Client: What is the target, and where does the binder sit on it?

Consultant: It is a peptidase A1 domain-containing protein from Trichuris, possibly just one domain of it. The site combines a hydrophobic patch with more polar neighbouring strands and loops.

Client: Here is the target sequence: MKSSFVTVLLSFYTAWTNAQNCGGVPTQNLVTLSRVFNFATTDNRLVDSTIATTLQGQGFINLGSIGKILSQNDSSVCGFLHPVRALYSNPLSTTYYIMNDLLYAQRQADGYIPQGTLGWAVPGVGMCGATQKIYELFKVPEGIIQAPESMVSQYLSAGYTYQGVSFAIWPTS

And this is the starting minibinder, 65 residues long: MKTDRERLQAIARVVGLSRLPETEEELEELVRRIRELMPDIDPEELANMPVIKEALREVLERAAA

How do they meet?

Consultant: The structures, and every verdict on whether a change helps, harms or preserves binding, are computed rather than measured. The binder's I11 and V14 in helix 1, I34 and L37 in helix 2, and M38 just beyond it cover the target's F37, F39, I61 and L63. The binder's K2 and R13 form hydrogen bonds with the polar region.

Client: Evaluate K2E+R13K: is it predicted to be a better binder, a worse one, or equivalent?

Consultant: A worse binder, by prediction, so the starting design remains the current lead. The binder's K2, in the opening loop, hydrogen-bonds to target T42 and S93, and its R13 to the backbone of target L92 and E142. The candidate cannot be placed reliably, and neither substitution can be blamed alone.

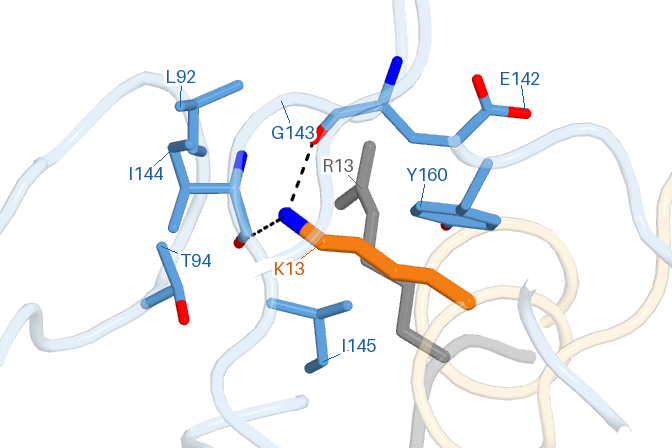
R13K near target L92, E142 and I145, with the old side chain gray, the new one orange and target residues blue. Dashes in these pictures mark polar contacts in a single prediction; the text counts only contacts that most of the models share.

Client: If the binder carried L37F, would its predicted binding get stronger?

Consultant: Yes, it is expected to strengthen. The binder's L37 touches only target L63, whereas phenylalanine reaches F39, I61 and L63, probably because the broad ring covers more of the hydrophobic patch. Binder V15 also gains contact with target F39, and binder R13 a hydrogen bond to target Y160. This becomes the current lead, so both chains now have an F37.

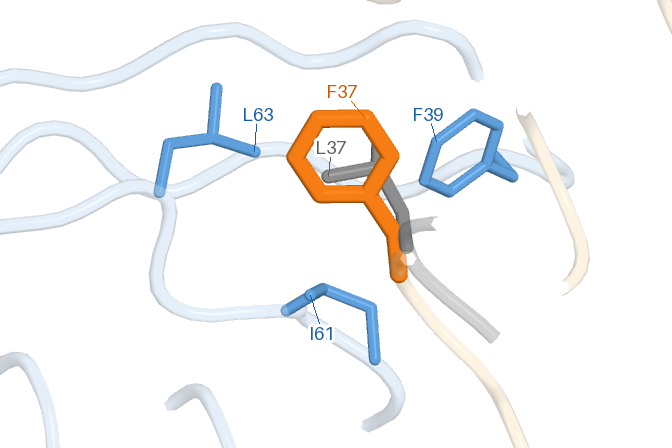
L37F beside target F39, I61 and L63.

Client: Is K2H likely to strengthen modelled binding?

Consultant: No, it is predicted to weaken it, and is dropped. In the current lead, K2 hydrogen-bonds to target T42 and the L92 backbone. The shorter, stiffer histidine may not reach those partners, though the candidate's position is too uncertain to tell.

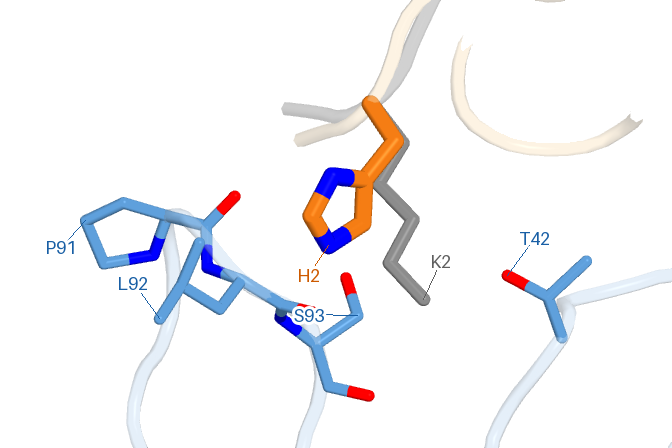
K2H overlaid on the earlier pose, near target T42, L92 and S93.

Client: Is the R13K+M49Y variant expected to outperform the current lead at binding?

Consultant: No, it is predicted to underperform badly. Binder R13 forms a salt bridge with target E142 and lies against Y155 and Y160, while the binder's loop residue M49 only grazes target F39. With no dependable structure for the candidate, the loss could come from either substitution. Neither is kept.

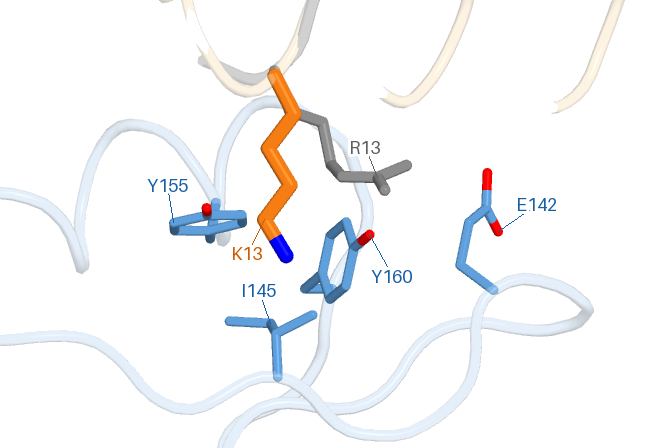
R13K overlaid on the earlier pose, near target E142, Y155 and Y160.

Client: How does I34L rate: better, worse or equivalent?

Consultant: A far worse binder in the prediction, so I34 stays. It rests against target F39 from helix 2, and the leucine version has no trustworthy placement. The two side chains are the same size, which suggests that the branching pattern matters here.

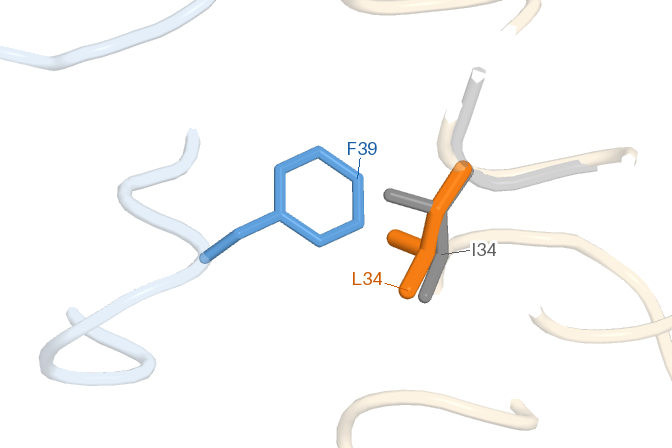
I34L overlaid on the earlier pose, beside target F39.

Client: With K2L+E6Q, would computed binding get stronger?

Consultant: Yes, it is predicted to, and this becomes the current lead. Binder position 2 trades its hydrogen bonds for packing against target E142. In helix 1, Q6 meets target P141 and E142, where E6 has no lasting contact. Binder R7 gains hydrogen bonds to target T41 and T42, while binder R13 loses its salt bridge. Removing a negative charge near target E142 may help, but the two effects cannot be separated.

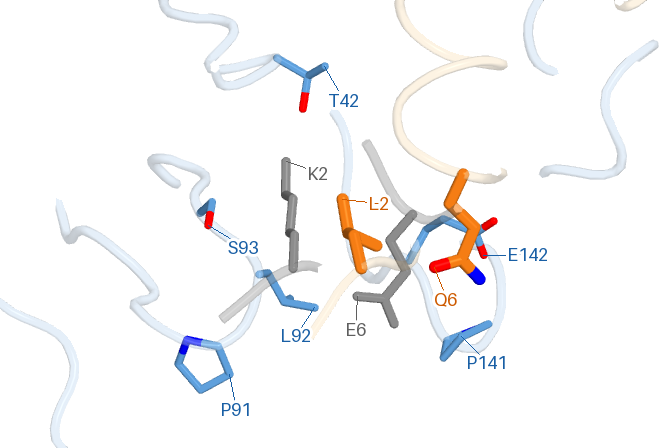
K2L+E6Q near target T42, L92, P141 and E142.

Client: Is F37K in the binder likely to improve predicted binding?

Consultant: No, it is expected to weaken it greatly, so the phenylalanine stays. Its ring covers target F39, I61 and L63, and the lysine candidate finds no convincing pose. A charged group is probably a poor match for that oily surface.

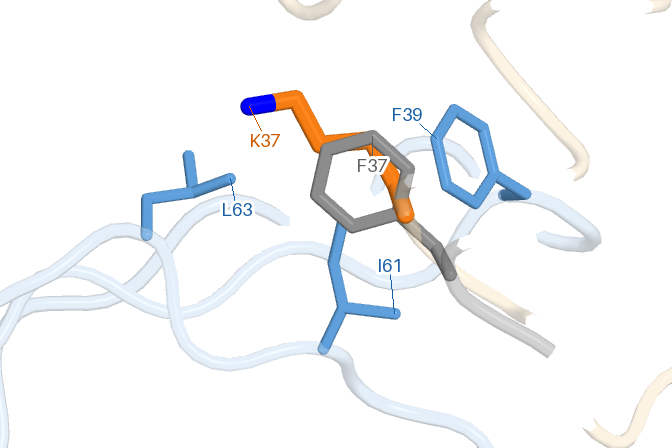
Binder F37K beside target F39, I61 and L63.

Client: Does V14A outperform the current lead?

Consultant: No, its computed binding falls far short, and it is set aside. Binder V14 nestles against target F37, F39 and L63. The candidate's pose is uncertain, but alanine's lone methyl group probably leaves that space underfilled.

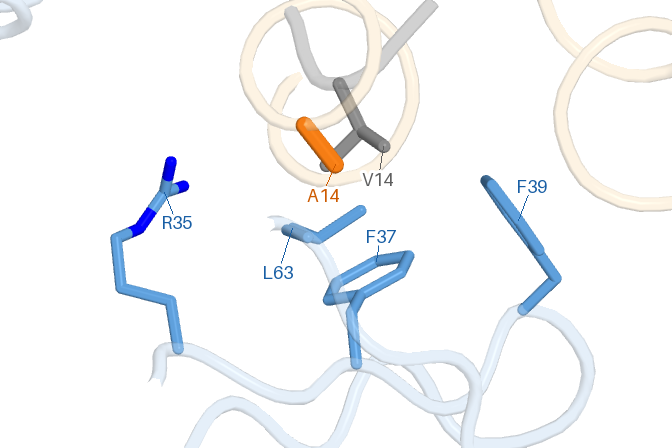
V14A among target R35, F37, F39 and L63.

Client: Evaluate V14D+M49E: better, worse or equivalent?

Consultant: Far worse in predicted binding, so neither is kept. Binder V14 and M49 both touch the hydrophobic patch, M49 at target F39. Burying carboxylates there would plausibly be costly, but there is no reliable pose, and the share of each substitution is unknown.

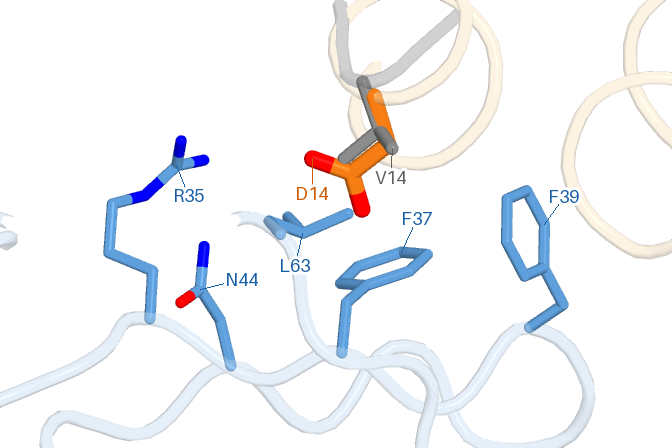
V14D overlaid on the earlier pose, near target F37, F39 and L63.

Client: If the binder carried R13I, would its modelled binding get stronger?

Consultant: Yes, much stronger by prediction, making this the current lead. Binder R13 lies against target Q154 and Y155, with a backbone hydrogen bond to Q154. Isoleucine sits against target Y155 and A158, and binder Q9 now reaches A158 too. A compact hydrophobic side chain seems to suit this target helix better than a long charged one.

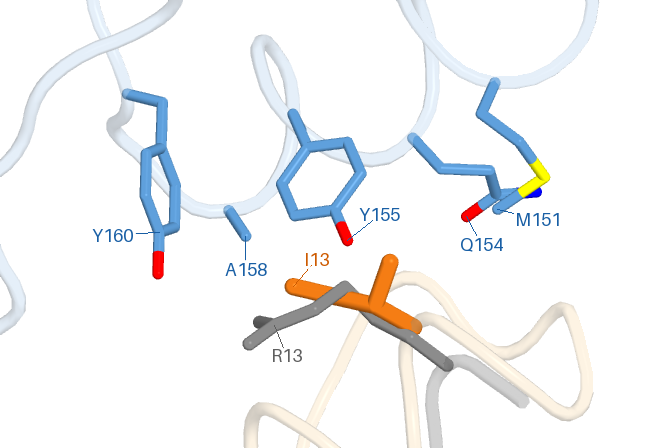
R13I near target Q154, Y155 and A158.

Client: Is A10R+L20V likely to strengthen computed binding?

Consultant: No, it is predicted to be about neutral, and the current lead stands. In helix 1, binder A10 touches only target T42. Arginine adds contact with target F37 and hydrogen bonds to the backbone of T42, L92 and S93, without evident benefit. The binder's loop position 20 makes no stable target contact either way.

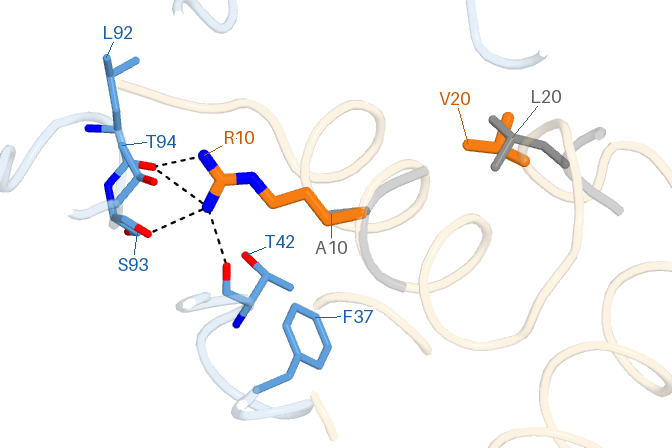
A10R+L20V, with target F37, T42, L92 and S93.

Client: Does A10R alone outperform the current lead?

Consultant: No, they are predicted to bind alike, so it is not adopted here. Binder R10 makes the same new contacts plus a salt bridge to target E142, while binder L2 loses a backbone hydrogen bond to target P91. That loss, or the cost of drawing arginine out of water, may offset the gains.

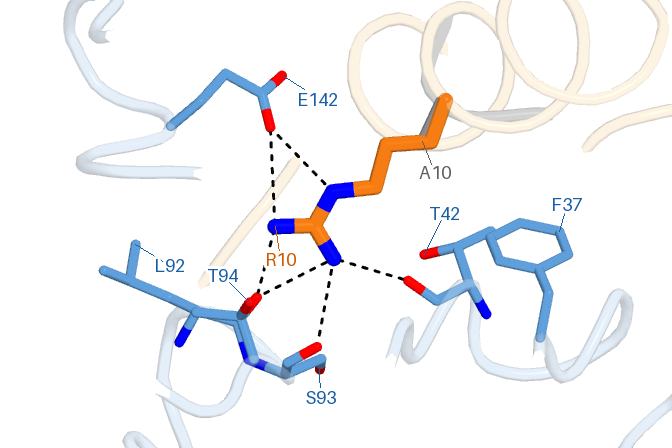
A10R near target F37, T42, S93 and E142.

Client: What is the verdict on Q9R+F37T: better, worse or equivalent?

Consultant: A far worse predicted binder, and it is dropped. Threonine at binder position 37 keeps target F39 but loses I61 and L63. Binder position 9 leaves target A158 for a salt bridge with E142, close to the target's positive K139. Uncovering the patch and pairing like charges could both hurt, despite a few new contacts elsewhere.

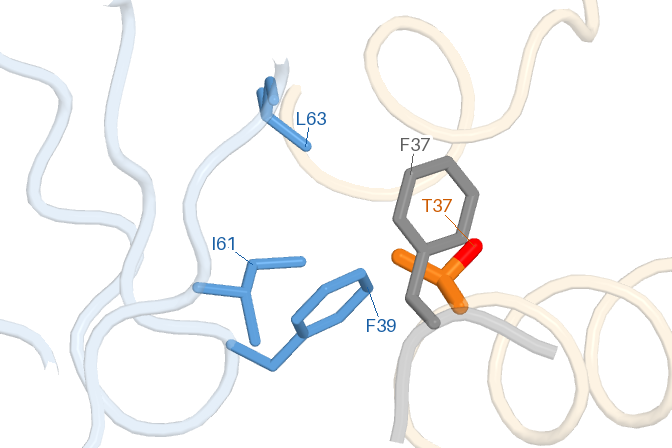
Binder F37T beside target F39, I61 and L63.

Client: Would L2H+V15P make predicted binding stronger?

Consultant: No, it is expected to weaken sharply, so neither is kept. Binder L2 touches target L92 and E142 and shares a backbone hydrogen bond with P91, while binder V15 rests on target F39. The candidate sits differently, with H2 just brushing target P91 and P141, and P15 skimming target Q154. Proline may distort helix 1, but histidine could contribute too.

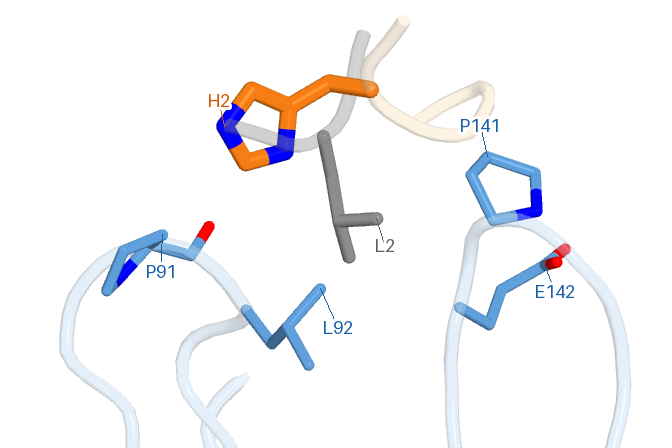
L2H near target P91, L92, P141 and E142.

Client: Is V14I likely to improve modelled binding?

Consultant: No, a large loss is predicted, and V14 stays. The valine fits against target F37 and L63, whereas the isoleucine candidate has no well-defined placement. Since alanine also fares badly, the space seems closely matched to valine.

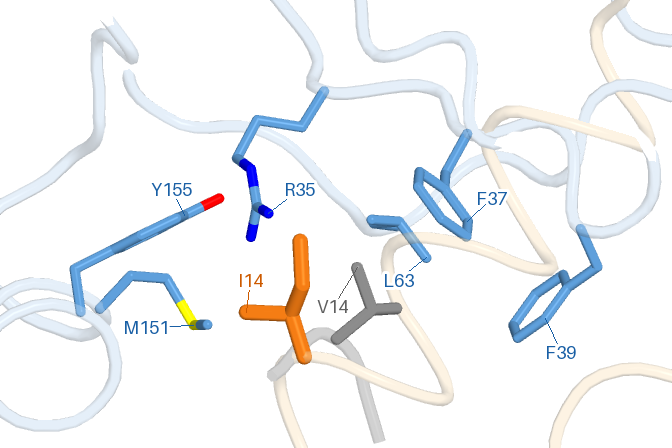
V14I overlaid on the earlier pose, near target F37, F39 and L63.

Client: Does D4N+A10R+A65Q outperform the current lead?

Consultant: Yes, it outperforms in predicted binding and becomes the current lead. Binder R10 again lies against target F37 and T42 and bonds to the backbone of T42, L92 and S93. Binder M49 gains target A40, while binder L2 loses its bond to target P91. Binder positions 4 and 65 have no persistent target contact before or after, and A10R alone is neutral, so the contacts do not clearly explain the gain.

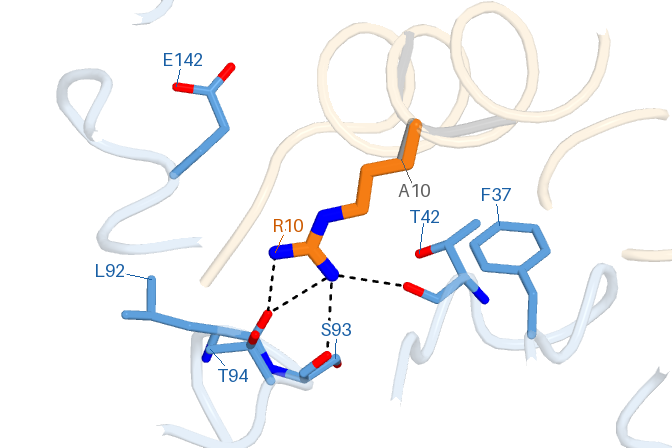
A10R near target F37, T42, L92 and S93.

Client: Evaluate L2F: better, worse or equivalent?

Consultant: A worse binder, as computed, so L2 stays. Leucine touches both target L92 and E142, but phenylalanine keeps only L92. Binder R7 also loses its hydrogen bond to target S93, and binder M49 its contact with target A40. The rigid ring may fit this spot less well.

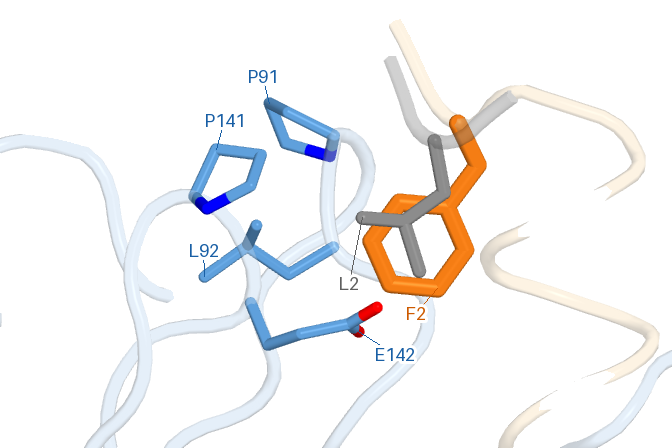
L2F near target P91, L92 and E142.

Client: If the binder carried Q9D, would its predicted binding get stronger?

Consultant: No, it is expected to stay about the same, and Q9 is retained. Glutamine hydrogen-bonds to target K139 and the A158 backbone. Aspartate forms a salt bridge with K139 but sits near the target's negative E142, so attraction and repulsion may cancel.

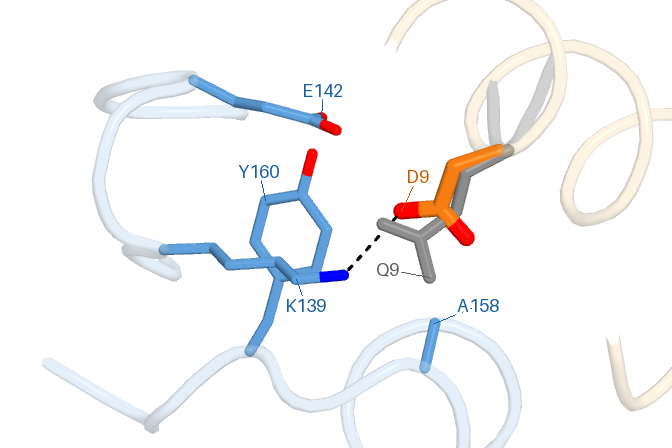
Q9D near target K139, E142 and A158.

Client: Which design is best overall?

Consultant: The one carrying K2L+D4N+E6Q+A10R+R13I+L37F+A65Q. It is predicted to bind far better than the start, with a confidently modelled interface.

Its sequence is: MLTNRQRLQRIAIVVGLSRLPETEEELEELVRRIREFMPDIDPEELANMPVIKEALREVLERAAQ

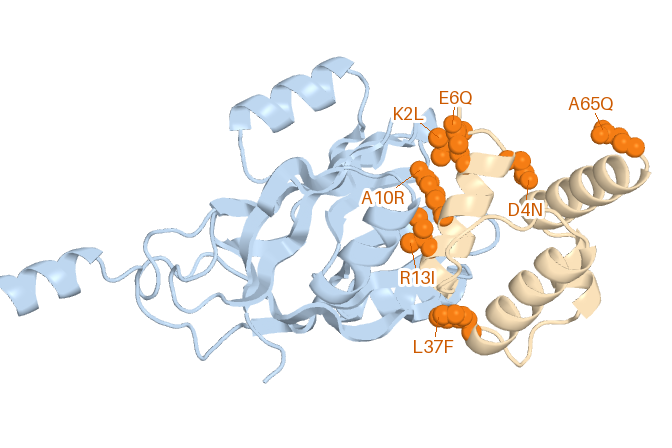
The whole final complex, with the target pale blue, the binder pale orange and side chains that differ from the start as orange spheres.

Client: So what does this target want from a binder?

Consultant: The predictions favor a closely fitted hydrophobic cover over target F37, F39, I61 and L63, supplied by the binder's I11, V14, V15, I34, F37, M38 and M49. On the binder they prefer phenylalanine at 37, valine at 14 and isoleucine at 34, along with isoleucine at 13 against target Y155 and A158.

Near target E142, they favor binder L2 together with Q6. Binder R7 and R10 supply hydrogen bonds around target T42 and S93, although R10 brings no gain alone, and binder position 9 accepts glutamine or aspartate. They argue against charged or smaller side chains at binder positions 14 and 37, rings at position 2, and even conservative swaps such as V14I and I34L.